Client: The site on my target includes its only phenylalanine, set among acidic residues in a loop beside the helices. The target is a DUF465 domain-containing protein from Alphaproteobacteria, and the binder is a nanobody.

Target sequence: MDGEFLDQQTLTETIEGLREQHVALNHEVDALTENGVIDQLKYARLKKEKLRIKDAISHLEDQLTPDIIA

Starting nanobody: QVQLQESGGGLVQAGGSLRLSCTTSGFTSVLYLDSWFRQAPGEEREFVGAILEFSSSTDYADSVKGRFTISRDNAKNTFYLQMNSLKTEDTAVYYCAKGDVRQLTRRPRDYDYWGQGTQVTVSS

Backbone model:
């Protein structure tokens, strides 16, 4: 087993970073729609990226050690 | 369509410093672990360090801790390896790579995208 993984602290920090990125993407989508002219390709890509981030968070959260949840 | 290109390699004296750059293009997601690897002649590629594209979280091989620092500039789609206090044993071809953030791994075979490599030679 070459399960050389980054440590649990890195896993927690990754989840936190993804949550922050998800918030940033929400603001970017809101700004795009507020301007009245929508780049539909960019809008679709941002929405898809938001879904990918939610999926990644779920995957990583399933890997957390339950005993350390505050 | 996706590309990674290293630059900044060269010849440097022991004790010196060098900064490598990895410029990326064509990536449509931020869900990557950005990593540096190196390969000395006759050896397998070894992990040097990693940074998460969307955060400041980093991880380093024990052999480079305290001497090497990874950073990124998202506006330029570039991440960096700052190498200080260089030793002759740091001589290698250095590669940048991107892997799926869901695997959080140090293994070269788990990385999907690779640069072409840049030579770093440390003379005594």
């Amino acid at each position: 087993m070459d399960g050389e993984f980054l440590d649990q602290q890195t896993l927690t920090e990754t989840i936190e970073g993804l949550r922050e990125q998800h918030v940033a993407l929400n603001h970017e989508v809101d700004a795009l729609t507020e301007n009245g002219v929508i780049d539909q390709l960019k809008y679709a890509r941002l929405k898809k990226e938001k879904l990918r981030i939610k999926d990644a968070i779920s995957h990583l959260e399933d890997q957390l050690t339950p005993d350390i949840i505050a | 369509q996706v590309q990674l290109q290293e630059s900044g390699g060269g010849l440097v004296q022991a004790g010196g410093s060098l900064r490598l750059s990895c410029t990326t293009s064509g990536f449509t997601s931020v869900l990557y672990l950005d990593s540096w690897f190196r390969q000395a002649p006759g050896e397998e590629r070894e992990f040097v360090g990693a940074i998460l594209e969307f955060s400041s979280s980093t991880d380093y091989a024990d052999s480079v801790k305290g001497r090497f620092t990874i950073s990124r500039d998202n506006a330029k789609n570039t991440f960096y390896l700052q190498m200080n206090s260089l030793k002759t044993e740091d001589t290698a071809v250095y590669y940048c790579a991107k892997g799926d953030v869901r695997q959080l791994t140090r293994r070269p075979r788990d990385y999907d995208y690779w640069g072409q490599g840049t030579q770093v030679t440390v003379s005594s």

Consultant: All the structures and binding effects I describe are predicted, and none is measured. Numbering runs sequentially along each chain, with no antibody scheme. Each variant is compared with the parent sequence, meaning the best design so far.

Client: Would R106Y help or hurt the interaction with the target?

Consultant: Neither, really, by prediction. This swaps a positive charge in CDR3 for an aromatic ring, but the nanobody has no reliable placement on the target with either residue, so there are no contacts to interpret. R106 stays.

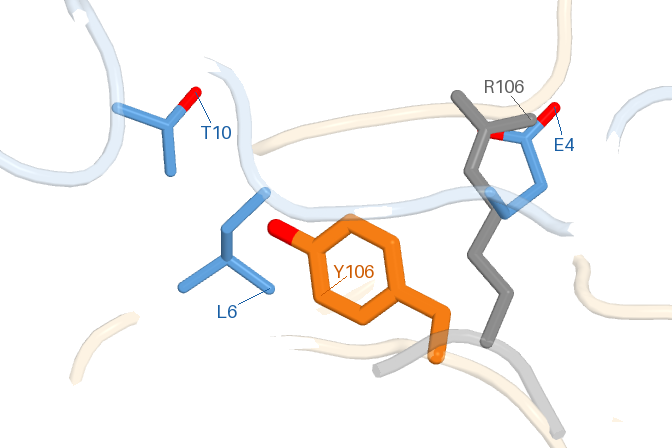
R106Y is shown near target E4, L6 and T10, with the old side chain gray, the new one orange and target residues blue. Throughout, dashed lines are the polar contacts of just the one model drawn; a bond that most other predictions lack is treated as absent in the text.

Client: With T105S, would you call the result a stronger or weaker binder?

Consultant: Stronger, as modelled. The nanobody now settles into a defined position, with S105 of CDR3 against target F5, that loop phenylalanine. Dropping threonine's methyl may ease the fit, though there are no dependable earlier contacts to compare. T105S joins the parent sequence.

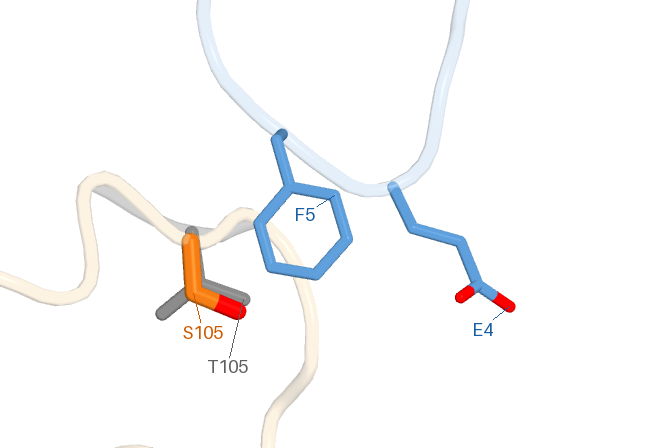
T105S is shown beside target E4 and F5.

Client: Can I order R107K without worrying about losing binding?

Consultant: No, binding is expected to drop. R107 in CDR3 lies against target E4 and F5 and forms a salt bridge with E4. With lysine, the placement becomes uncertain. Both are positive, so arginine's broad, flat tip probably supplies something beyond charge.

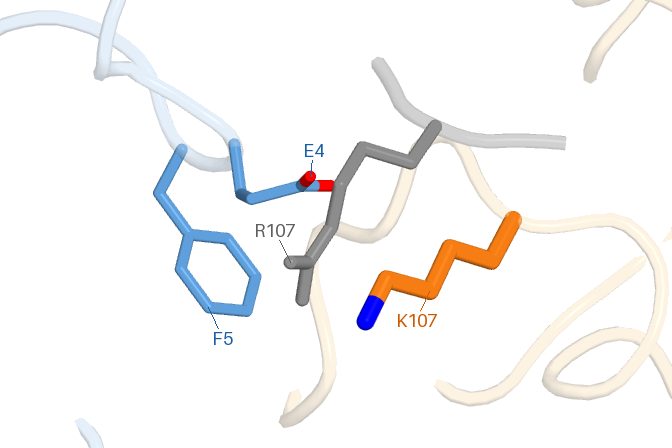
R107K appears with target E4 and F5.

Client: Rank F54V against the parent sequence: which binds more strongly?

Consultant: The variant is predicted to be stronger. F54 in CDR2 touches target L18 and Q21, whereas valine sits against G17 and L18. Glycine leaves a shallow spot on a helix, which may suit a compact hydrophobic group better than a ring. F54V is kept.

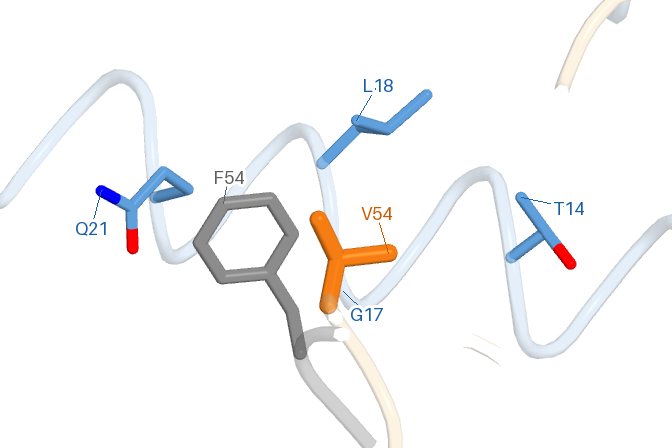
F54V faces target T14, G17, L18 and Q21.

Client: Tell me what S29R does to affinity for the target.

Consultant: It lowers predicted affinity. S29 in CDR1 hydrogen-bonds to target E49. Arginine makes salt bridges to target E28 and E49, and binder V54 gains contact with target T14, but binder V30 loses its backbone hydrogen bond to E49. The new charge pairs apparently fail to replace those hydrogen bonds.

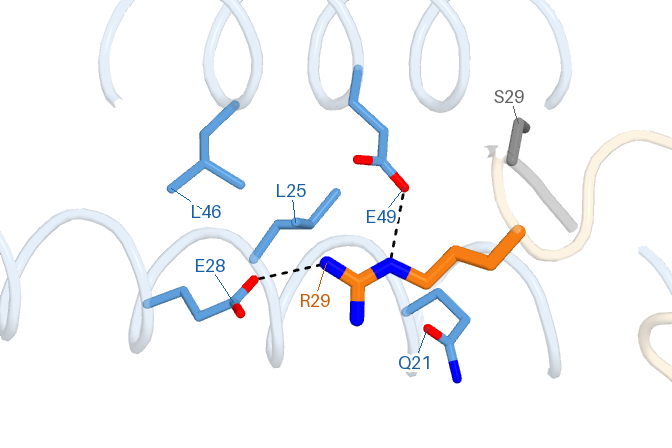
S29R is shown near target E28 and E49, with the old binder laid onto the new pose.

Client: Would T28N/S105M help or hurt?

Consultant: Hurt, according to the prediction. T28 in CDR1 only grazes target E49, and asparagine has no consistent contact. M105 reaches target E4 as well as F5, and binder F47 gains target L6. However, binder R106 loses its contact with target E4 and its hydrogen bond to the G3 backbone, while binder R107 leaves F5. Methionine may crowd its neighbours, but the two changes are not separated.

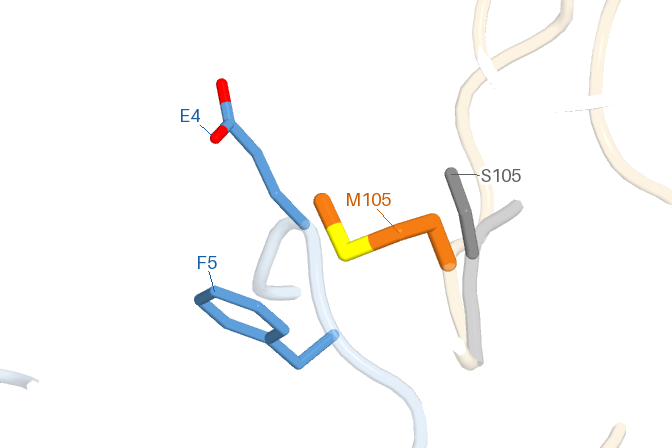
S105M is drawn beside target E4 and F5.

Client: Would L31Y make a stronger or weaker binder?

Consultant: Weaker, as computed. L31 in CDR1 rests on target R52 and I53. Tyrosine keeps I53, reaches target L18, Q21 and E49, and hydrogen-bonds to Q21. Yet the hydrogen bonds from binder V30 to target E49 and binder R106 to target G3 disappear, suggesting that the larger ring shifts the nanobody.

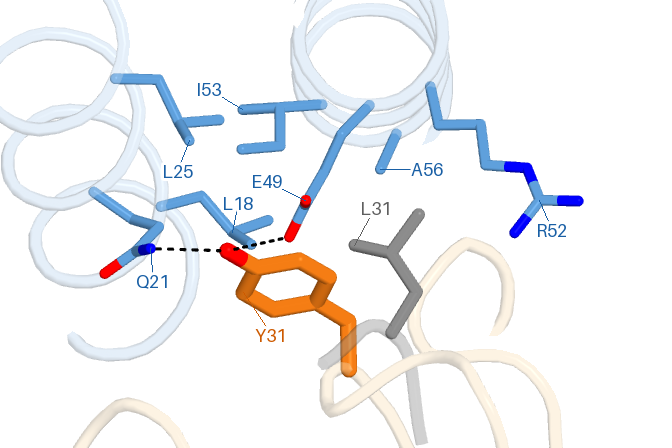
L31Y sits among target L18, Q21, E49, R52 and I53.

Client: Can I order V54G and count on keeping binding?

Consultant: No, predicted binding falls sharply. Glycine removes the side chain covering target G17 and L18, and no reliable placement remains. Lost packing and a more flexible CDR2 could both contribute.

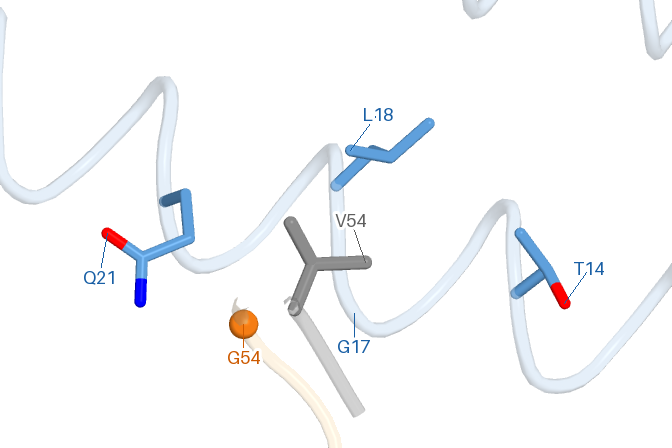
V54G is shown opposite target G17 and L18.

Client: Which binds more strongly, V54Y/Q103F or the parent sequence?

Consultant: The parent sequence, by prediction. Y54 retains target G17 and L18 and adds Q21. In CDR3, Q103 brushes target F5, and phenylalanine only brushes F5 and Q63. Hydrogen bonds from binder S29 to target E49 and binder R106 to target G3 are lost. A ring at 54 may again be too bulky, though either change could be responsible.

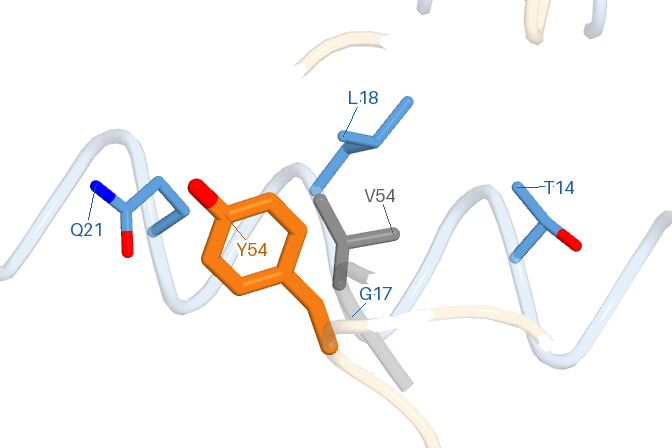
V54Y appears with target G17, L18 and Q21.

Client: What does V30I do to affinity?

Consultant: It leaves predicted affinity about unchanged. Either CDR1 residue touches target Q21 and hydrogen-bonds through its backbone to target E49, so the extra carbon seems tolerated. Binder V54 gains target T14 without evident benefit, and V30 stays.

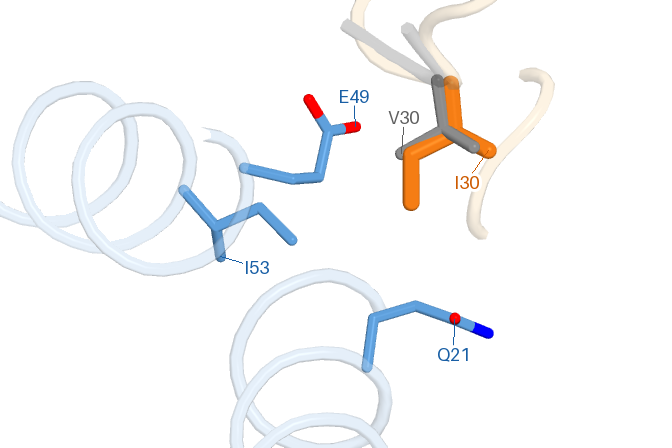
V30I is drawn near target Q21, E49 and I53.

Client: Would L52H/R102Y help or hurt the interaction?

Consultant: Hurt, and badly, in the model. L52 in CDR2 contacts target T14. R102 in CDR3 lies along target A56 and H59, with a backbone hydrogen bond to Q63. Putting rings at both positions leaves no trustworthy placement, so I cannot divide the blame.

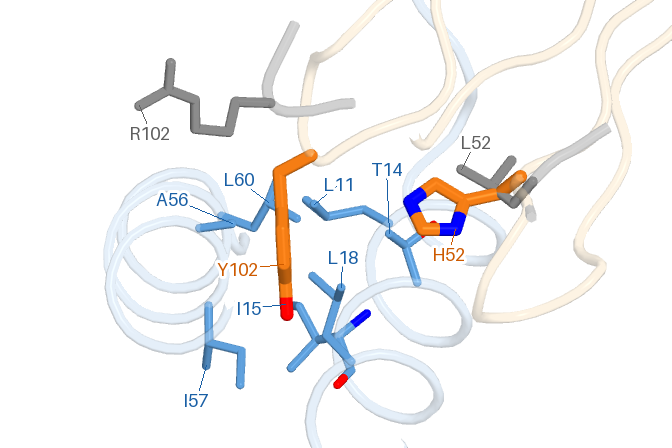
L52H/R102Y is shown near target T14, A56 and L60, with the variant laid onto the earlier design's pose.

Client: If L52N/L104M were made, would it be stronger or weaker?

Consultant: Much weaker, by prediction. L104 in CDR3 nestles against target L6, L11 and L60 and shares a backbone hydrogen bond with L6. The variant has no settled position. Polar asparagine may suit target T14 poorly, or flexible methionine may fit the leucine cluster poorly, or both.

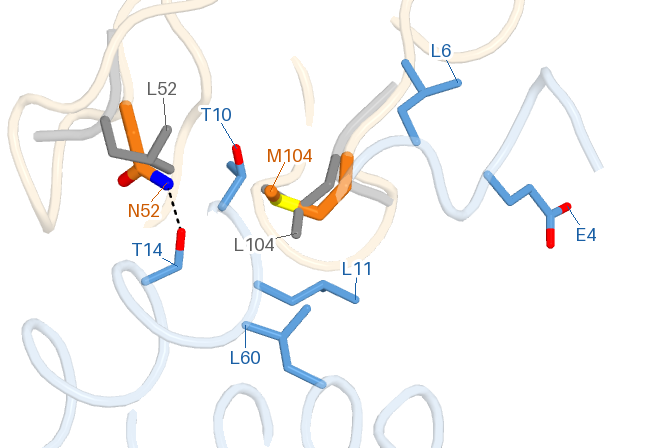
L52N/L104M appears with target L6, L11, T14 and L60.

Client: Can I order L52Q without risking binding?

Consultant: No, modelled binding drops. Glutamine keeps leucine's contact with target T14 and adds a hydrogen bond to it, so the contacts alone don't explain the loss. Perhaps that bond cannot repay the cost of taking an amide out of water.

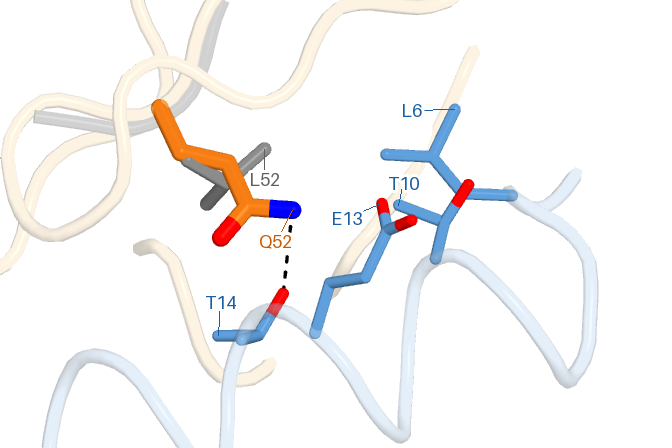
L52Q is shown near target T10, E13 and T14.

Client: How does D59M rank against the parent sequence?

Consultant: The parent sequence is predicted to bind more strongly. D59 in CDR2 touches target L6 but sits near the like-charged D7. Methionine removes that repulsion and contacts target T10 instead. Meanwhile binder L33 leaves target L6, binder S57 stops packing against target E13, and binder L104 loses its backbone bond to L6. Those losses plausibly outweigh the electrostatic relief.

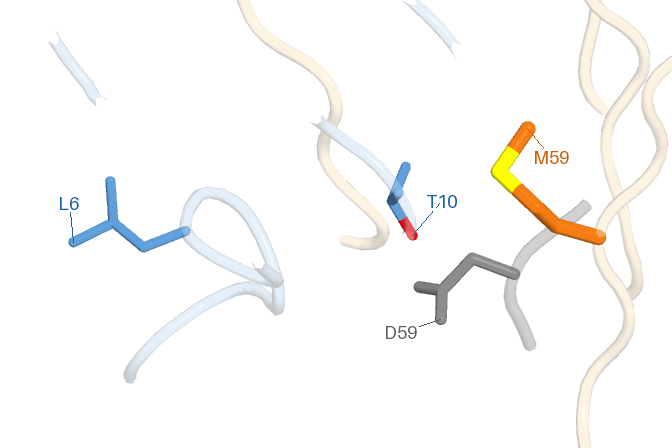
D59M is drawn with target L6 and T10.

Client: Tell me what L104I does to affinity.

Consultant: It greatly lowers computed affinity. Leucine fits against target L6, L11 and L60, while isoleucine leaves the complex without a dependable arrangement. The two are equal in size, so shape is the likely issue: isoleucine branches right beside the backbone that bonds to L6.

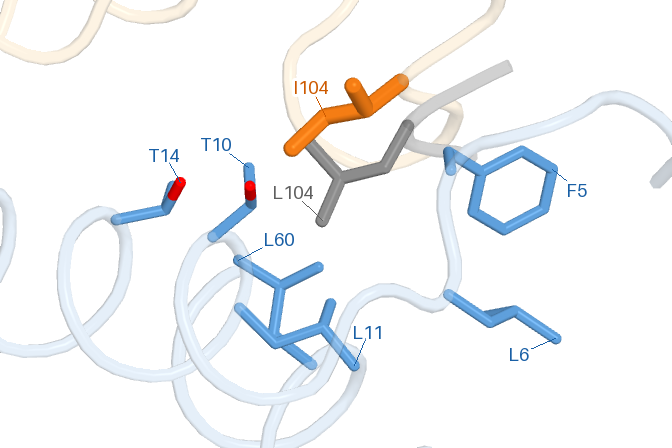
L104I sits near target L6, L11 and L60.

Client: Would L52V/Q103I help or hurt?

Consultant: Help, by a large predicted margin. V52 touches target T14 as leucine does, and I103, like glutamine, only skims target F5. Binder L31 gains contact with target E49. These small differences don't explain so large a gain. The new branching might steady the loops, but neither change is isolated. Both enter the parent sequence.

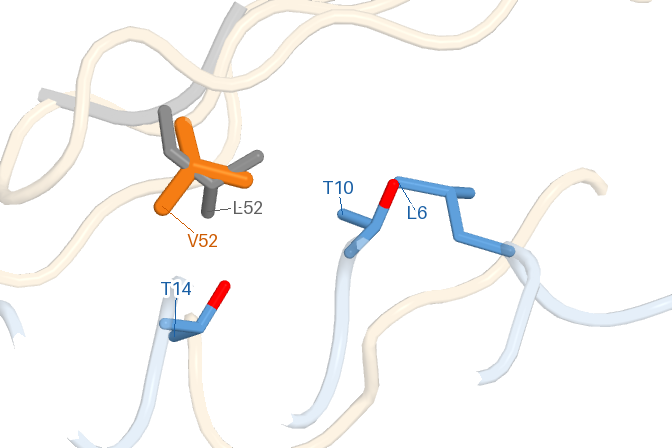
L52V is shown with target L6, T10 and T14.

Client: Would you call L104Y a stronger or weaker binder?

Consultant: Far weaker, as modelled. Tyrosine keeps leucine's contacts, adds target T10 and T14, and hydrogen-bonds to the backbone of T10 and L11. Binder T58, S105 and R106 gain hydrogen bonds too. However, binder L31, R106 and R107 lose packing against target E49, L6 and F5, respectively. I infer that the ring is too large for this spot and distorts the surrounding fit.

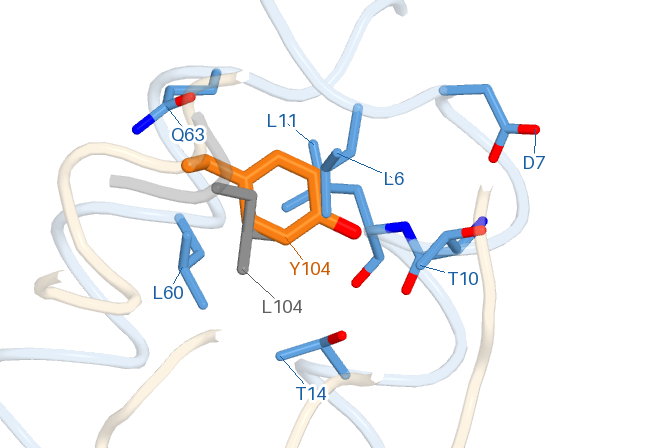
L104Y appears among target L6, T10, L11, T14 and L60.

Client: Can I order L31R/V54W without worrying about binding?

Consultant: No, binding is expected to drop steeply. R31 trades leucine's packing against target E49, R52 and I53 for a salt bridge to E49. W54 touches target Q21 in place of G17 and L18. Binder R106 gains a salt bridge to target D7, but binder V30 loses its backbone bond to E49. Both changes give up hydrophobic packing, and either could account for the drop.

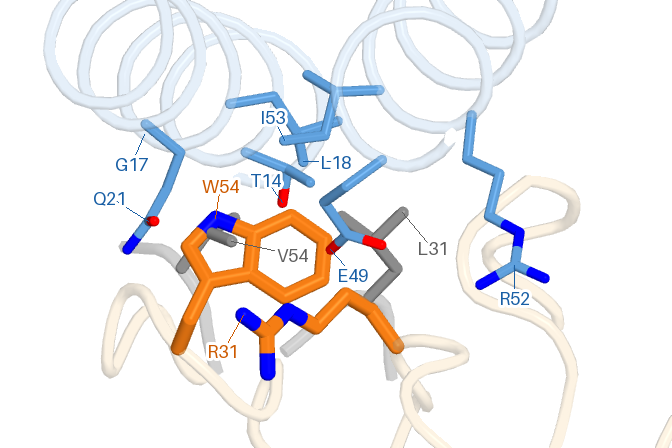
L31R/V54W is drawn with target G17, L18, Q21, E49, R52 and I53.

Client: Which design comes out best overall?

Consultant: The one carrying L52V/F54V/Q103I/T105S. Its predicted binding is far better than the starting nanobody's, with moderate confidence in the modelled interface.

Final sequence: QVQLQESGGGLVQAGGSLRLSCTTSGFTSVLYLDSWFRQAPGEEREFVGAIVEVSSSTDYADSVKGRFTISRDNAKNTFYLQMNSLKTEDTAVYYCAKGDVRILSRRPRDYDYWGQGTQVTVSS

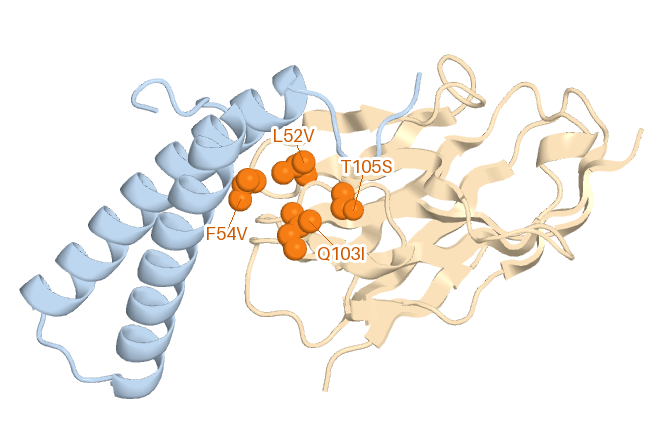
The whole final complex shows the target in pale blue and the binder in pale orange, with side chains that differ from the start as orange spheres.

Client: What does this target want from a binder?

Consultant: The predictions favor closely fitting aliphatic side chains along the helices. That means leucine at binder 104 for target L6, L11 and L60, valine at 54 for target G17 and L18, and leucine at 31 for target E49, R52 and I53. Facing target T14, they favor a nonpolar residue at binder 52, with valine supported only together with I103.

For the target's acidic loop, they favor a small serine at binder 105 beside target F5, followed by arginines: in the final model, binder R106 pairs with target D2 and binder R107 with target E4. On the helical surface, binder R102 pairs with target D55. They also favor preserving the hydrogen bonds from binder S29 and the V30 backbone to target E49, and keeping aspartate over methionine at binder 59 despite the nearby negative charge.

On the binder, they argue against glycine or rings at 54, polar residues at 52, isoleucine or tyrosine at 104, lysine at 107, and larger residues at 29 or 31. Added contacts repeatedly accompany weaker predicted binding here when they come at the expense of existing packing or backbone hydrogen bonds.